The binder covered a mostly helical surface on a PaREP1 domain-containing protein from Thermoprotei. This surface mixed aromatic and aliphatic side chains with many charged ones, and the target's N-terminal tail lay at one edge.

Target sequence: MQELPKPWFDLQAYKKTRLLEAKYEAEIAREFLDEGLTRNAAGKAYQAWKALVAGFAVDYRDKLRNLFTGKVKIKGRKVIEKVDWVIAIMPSTALKTVSQVIGGEISLYTNVALLIHQYQYNGPDKEGIVSPYTSDEVAKNDIILLINEIEKILSS

Starting minibinder, 89 residues: MSEKSEKVRKKLRKYLAFLFQSGGSLATVIILVEKSKMSDEELEEKVEKLKELKDILKKYLKENESTYDYTKVYDVSKYLSKKAKLIIE

Computed backbone of the complex, before any changes:
């Protein structure tokens, strides 16, 4: 089996793969919305956004290295730089920090992606206490907004 | 590559994106499809098998829309995506 791209093997191949993934996941998110599957669409849109951020993070590796320092152990007792693990996994806890380093529209739309992720997990919050998404329809509008931005960025 | 071969590969990648809930695992399988040396006929056979899994997942999601449970959706998708990976490998 051919070695599959990871940031510690080939950063540019990894970037290409993650951006391609973002494209396909955004297409599926739109299909889920068309089927009325709004919480499933939220999940795909969120994963598309994480893939997009992970791909662009490749170009900011040096800056990110200053924030995600040190090394981590992964499967097979391989030791890699923490920054490469962050780029590869793009954990939800790092998404905001990474997006702020990238900046611009990516930083702003990450806020939308994180709200959508919470909506996927918890559903609408009618009382608006924990989430501004008081109905599926409010969430749907932001999911569409995020999908449109993903498509715009990927077509540039 | 030929237009037909790229069209079949695009369909495979789209069905895989439908089935997977984890971005890291999906990226891996997308590369497997991109680098595959299978014939167009072999790829079309895999498309049909993946479509069956996609249809199963879609039916599950539609039947459980009103009682959505993140953990159950994740578990069903993970199960089906494991089957999809075996089909591609």

Every verdict on binding came from a computed assessment of a predicted structure, and nothing was measured. Each mutant was built on the best design so far, called the parent sequence, and compared with it. All changes were in the binder.

## Mutant 1: G24A, K58Q, Y70W

Binder Gly24 grazed target Arg18, Lys58 formed a salt bridge with target Glu35, and Tyr70 lay against target Gln120 and Tyr121. The result was a large predicted loss. The binder shifted, Gln58 offered only a hydrogen bond in place of the charge pair, and Trp70 kept only Tyr121. Either change could have contributed, as could G24A.

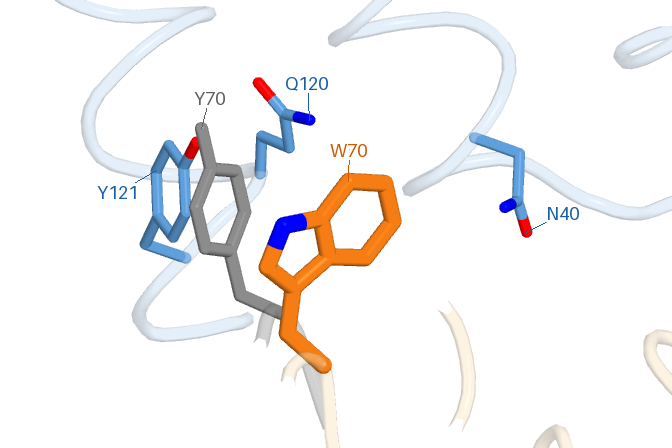
Y70W near target Asn40, Gln120 and Tyr121, with the old side chain gray, the new one orange and target residues blue. In every panel, a dashed line is a polar contact in that particular model; the description keeps to bonds found in a majority of the models.

## Mutant 2: L26I

Leu26 in the binder's second helix rested on target Glu21 and Glu25. Predicted affinity fell. Isoleucine kept both partners, but other contacts with target Leu4, Thr17 and Tyr24 disappeared, suggesting that branching nearer the backbone disturbed the fit.

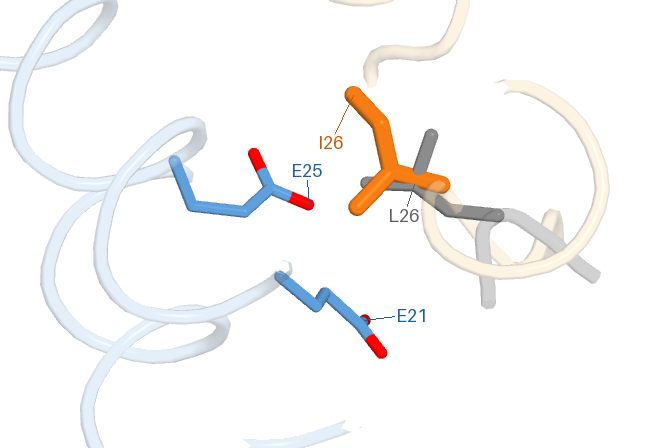
L26I beside target Glu21 and Glu25.

## Mutant 3: F20Y, G23K, A27S, E89Y

Binder Phe20 hydrogen-bonded through its backbone to target Lys44. Gly23 and Ala27 lightly touched the target around Arg18 and Glu21, while Glu89 had no stable partner. The predicted effect was negative. Ser27 hydrogen-bonded to target Glu21 and Tyr89 reached target Met1, but binder Lys14 and Phe18 left target Ile28, perhaps outweighing those additions.

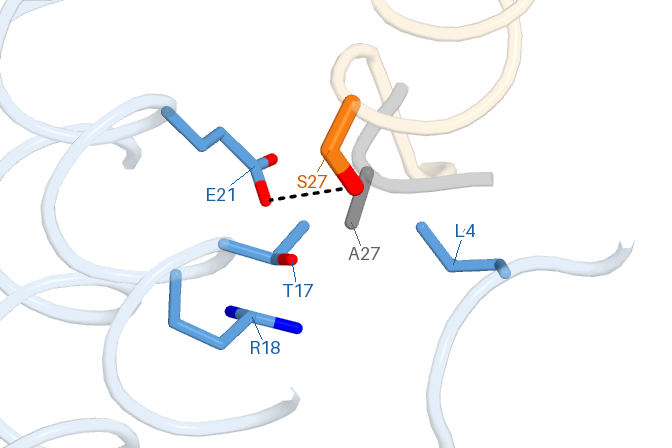
A27S among target Leu4, Thr17, Arg18 and Glu21.

## Mutant 4: R13M

Arg13, in the binder's first helix, lay on target Tyr24 and hydrogen-bonded to it. The change was predicted to be beneficial and was carried forward. Methionine kept the packing without the hydrogen bond, and binder Lys14 joined it on the ring. A flexible, nonpolar chain apparently suited this aromatic surface.

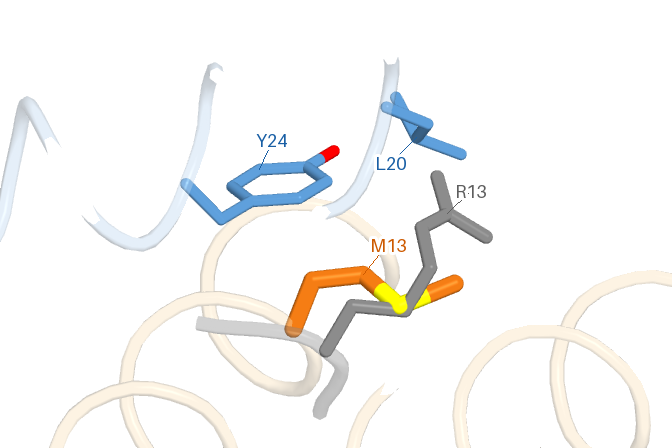
R13M near target Leu20 and Tyr24.

## Mutant 5: E65D, V73Q, E89L

Binder Glu65 leaned on target Leu37, Val73 brushed target Asn40, and Glu89 made no lasting contact. Predicted affinity fell sharply. None of the replacements held a partner, and binder Leu61 lost target Asn40. Aspartate may have been too short to reach Leu37, though its effect was not isolated.

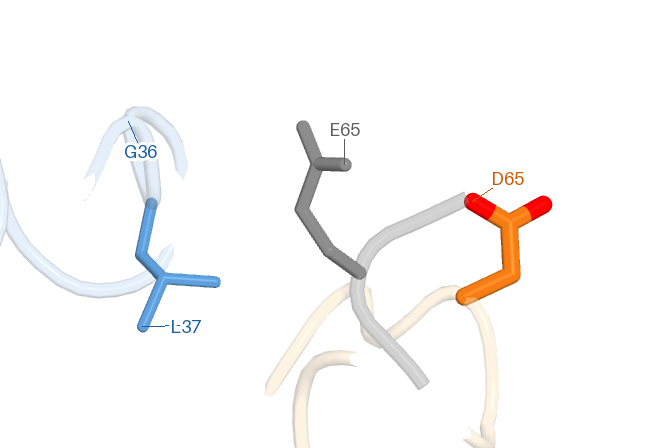
E65D near target Gly36 and Leu37.

## Mutant 6: A17K, L61G, Y68R

Binder Ala17 touched target Tyr24 and bonded through its backbone to target Lys44. Leu61 covered target Phe32, Leu37 and Asn40, and Tyr68 met target Arg39, Asn40 and Gln120. The mutant scored far below the parent sequence, with no reliable placement on the target. Plausibly, glycine removed a hydrophobic anchor, lysine crowded a small site, or arginine was repelled by Arg39.

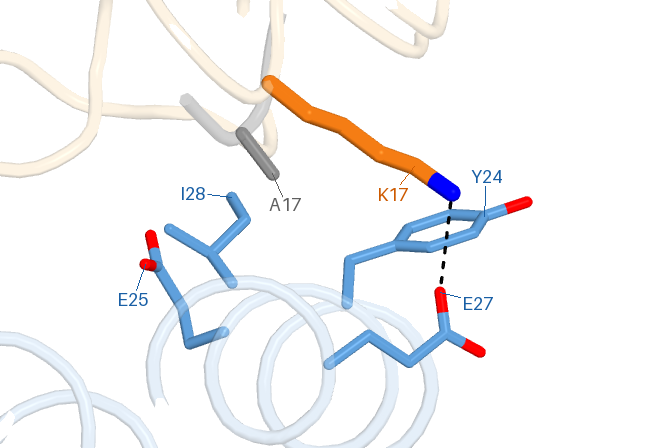
A17K near target Tyr24, Glu25, Glu27 and Ile28.

## Mutant 7: A27Y, T28M, L61N, E89V

Binder Ala27 and, more lightly, Thr28 touched target Leu4. Leu61 sat in its Phe32 and Leu37 patch on the target, and Glu89 was unengaged. The predicted effect was strongly negative, and the binding mode was uncertain. Polar asparagine probably suited that patch poorly, although the bulkier residues at 27 and 28 were also suspects.

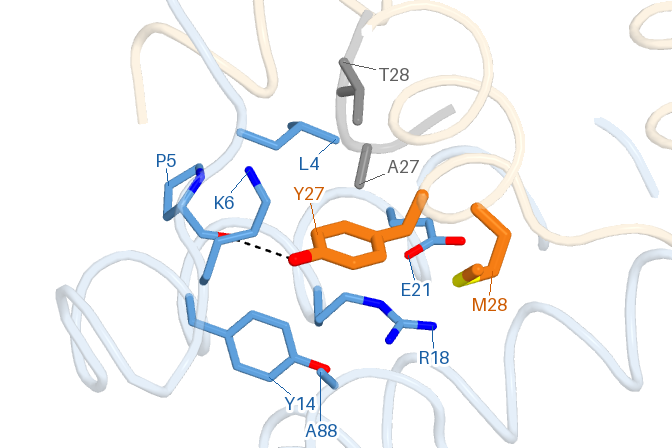
A27Y and T28M near target Leu4, Pro5, Arg18 and Glu21.

## Mutant 8: F18Y, A27P, Y70Q

Binder Phe18 covered target Ile28 and Phe32, Ala27 touched target Leu4, and Tyr70 contacted target Gln120 and Tyr121, hydrogen-bonding to the latter. Predicted affinity rose, and this became the parent sequence.

Tyr18 kept the hydrophobic contacts, reached target Glu31 and hydrogen-bonded to target Glu35. Its hydroxyl seemed well suited to the acidic rim of a nonpolar patch. Pro27 lay against target Arg18 and Glu21, and Gln70 hydrogen-bonded to Gln120. Binder Lys54 also replaced Lys14 in pairing with Glu31. The credit could not be divided among the changes.

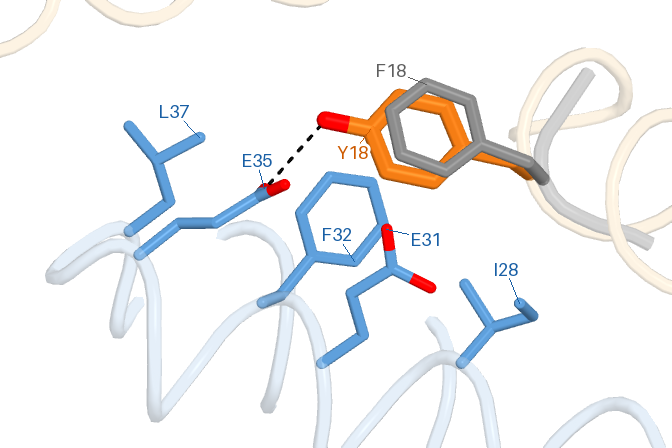
F18Y among target Ile28, Glu31, Phe32, Glu35 and Leu37.

## Mutant 9: R9K

Binder Arg9, in the first helix, had no consistent target partner. The change was predicted to be neutral and was not kept. Lysine found no partner either, as expected for a conservative swap outside the interface.

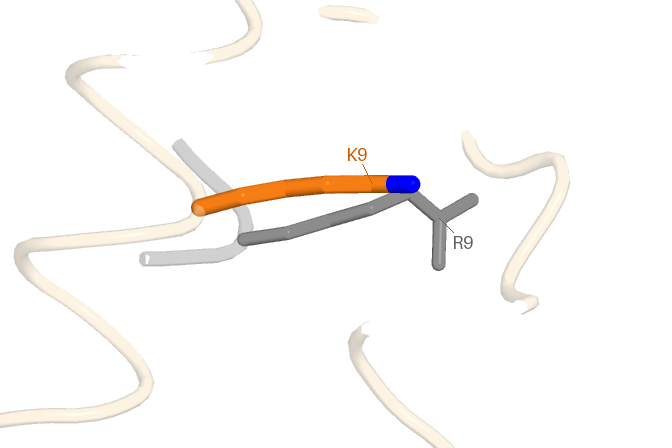
R9K, with no target residue near enough to draw.

## Mutant 10: A17E, F20L, L26F, K58R

The backbones of binder Ala17 and Phe20 bonded to target Lys44, and Ala17 also touched target Tyr24. Leu26 rested on target Glu21 and Glu25, and Lys58 paired with target Glu35. A large predicted loss followed. The backbone bonds and salt bridge survived, but the binder moved, Glu17 approached the like-charged Glu25, and Phe26 only skimmed Glu21. Repulsion and poorer packing were both likely costs.

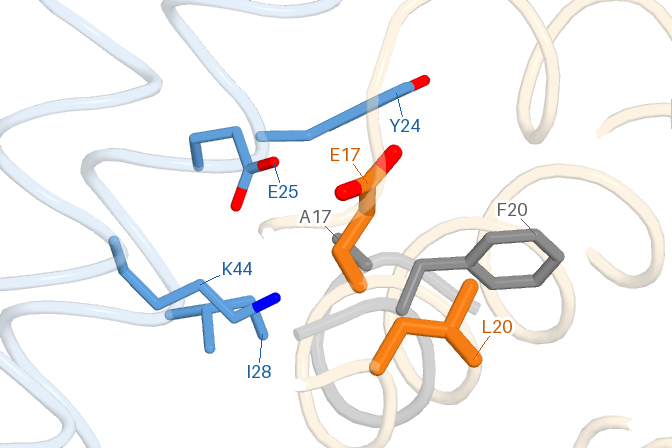
A17E and F20L near target Tyr24, Glu25, Ile28 and Lys44.

## Mutant 11: M13W

Binder Met13 lay on target Tyr24. This mutant scored below the parent sequence. Tryptophan still touched the ring, but binder Lys14 no longer did. Despite new contacts elsewhere, the rigid indole perhaps fitted less well than a flexible chain.

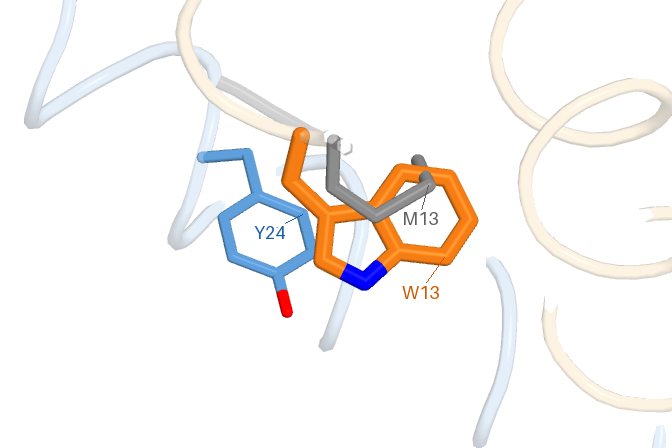
M13W against target Tyr24.

## Mutant 12: K10N

Binder Lys10 touched target Tyr24 and sat near the like-charged target Lys23. Predicted affinity was essentially unchanged, so the parent sequence stayed. Asparagine removed the charge and hydrogen-bonded to Tyr24, but binder Lys14 lost target Ile28, possibly cancelling any benefit.

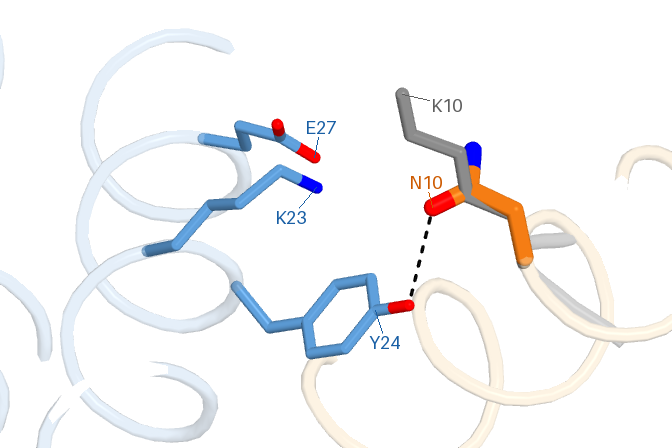
K10N near target Lys23, Tyr24 and Glu27.

## Mutant 13: F20L, I30A, E34S, V73A

Binder Phe20 made its backbone bond to target Lys44, and Ile30 pressed on target Thr17 and Glu21. Glu34 and Val73 grazed target Leu20 and Asn40, respectively. The combination was predicted to be strongly deleterious. The binder slid, Ala30 and Ser34 lacked partners, and position 20 lost its bond. Since Leu20 had kept that bond in mutant 10's binder, trimming Ile30 seemed a likelier cause.

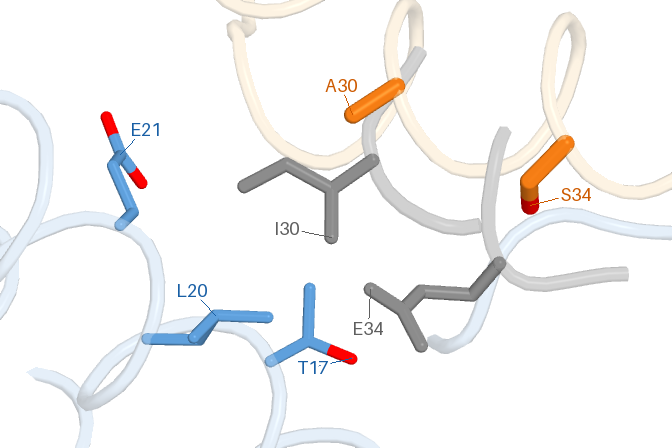
I30A and E34S near target Thr17, Leu20 and Glu21.

## Mutant 14: T28S, V29A, L32T, E52K

Binder Thr28, Val29 and Leu32 in the second helix, and Glu52 in the third, all lacked stable target contacts. The predicted effect was positive, and all four changes were retained.

Ser28 and Thr32 hydrogen-bonded to the backbone of target Gln2, Ser28 also met target Met1, and binder Glu34 paired with target Lys16. Ala29 only brushed Met1, and Lys52 stayed unengaged. Small hydroxyl side chains may have secured the tail's exposed backbone, though none was tested alone.

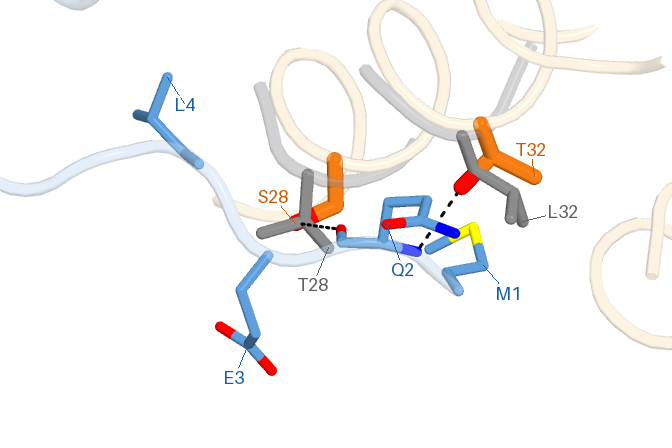
T28S and L32T beside target Met1, Gln2, Glu3 and Leu4.

## Mutant 15: K10Q, Y18A, K35L

Binder Lys10 was near target Lys23, Tyr18 spanned target Ile28, Glu31, Phe32 and Glu35, and Lys35 grazed target Gln2. Predicted affinity fell steeply, and no dependable complex emerged. Removing the tyrosine ring was the likeliest cause, since the other two positions had contributed little contact.

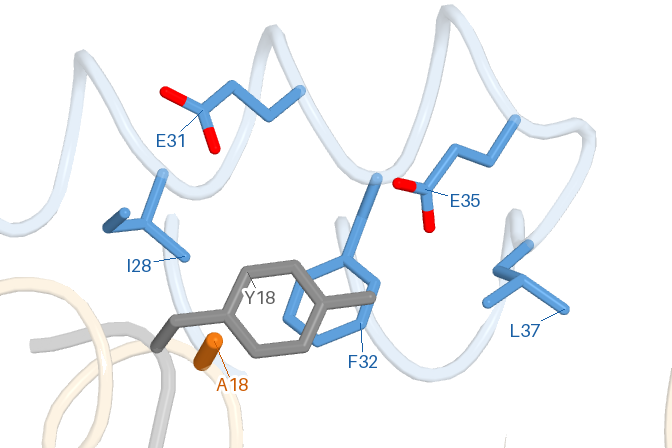
Y18A near target Ile28, Glu31, Phe32 and Glu35.

## Mutant 16: K14R, Q21L, T32L

Binder Lys14 touched target Tyr24, Gln21 touched target Phe32, and Thr32 bonded to the backbone of target Gln2. The mutant scored level with the parent sequence and was not adopted. Arg14 formed salt bridges with target Glu27 and Glu31, and Leu21 stayed on Phe32, but Leu32 and binder Ser28 let go of the tail. These effects may have balanced.

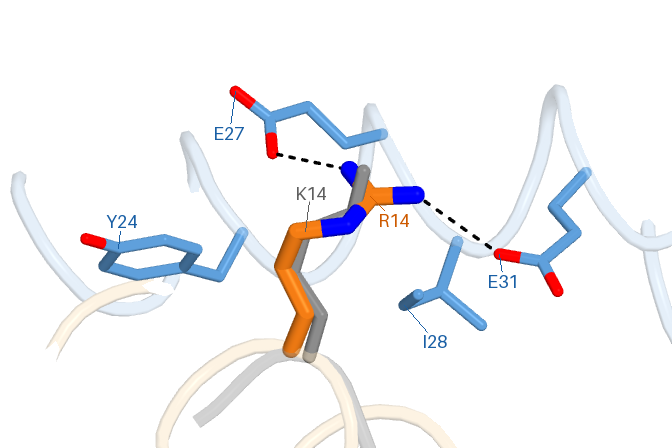
K14R among target Tyr24, Glu27, Ile28 and Glu31.

## Mutant 17: Y18K, L61E, Y68F

Binder Tyr18 and Leu61 shared the target's hydrophobic patch of Ile28, Phe32 and Leu37, while Tyr68 lay on target Arg39. The outcome was a large predicted loss, with no trustworthy docking arrangement. Placing two charges against that patch probably mattered more than removing a hydroxyl at 68.

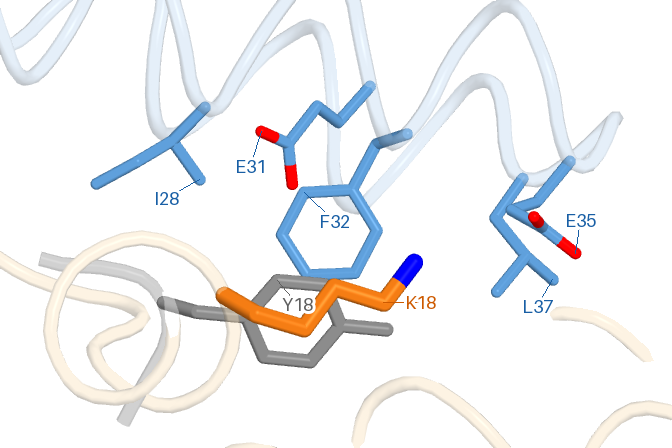
Y18K near target Ile28, Glu31, Phe32, Glu35 and Leu37.

## What the surface asked of a binder

Mutant 14 was best overall, combining R13M, F18Y, A27P, Y70Q, T28S, V29A, L32T and E52K. It scored far above the starting design, with a confidently predicted interface.

Final sequence: MSEKSEKVRKKLMKYLAYLFQSGGSLPSAIITVEKSKMSDEELEEKVEKLKKLKDILKKYLKENESTYDQTKVYDVSKYLSKKAKLIIE

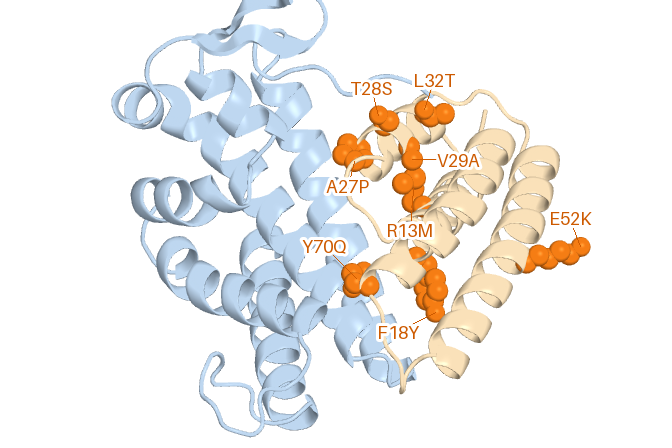
The final complex, with the target pale blue, the binder pale orange and side chains that differed from the start as orange spheres.

The predictions favored an aromatic residue at binder position 18 and leucine at 61, covering target Ile28, Phe32 and Leu37. Every mutant that made either position small or replaced it with a polar, nonaromatic residue lost its reliable placement, although other changes always came along. Single changes favored methionine at 13 against target Tyr24, and leucine over isoleucine at 26.

Combined changes gave weaker support to Ile30 along the target helix, Pro27 beside target Glu21, small hydroxyl residues at 28 and 32 for the target's tail, and Gln70 at target Gln120. Binder Lys54 and Lys58 complemented the acidic rim of target Glu31 and Glu35. The predictions argued against tryptophan at 13, long charged residues at 17, and above all stripping or charging the hydrophobic anchors.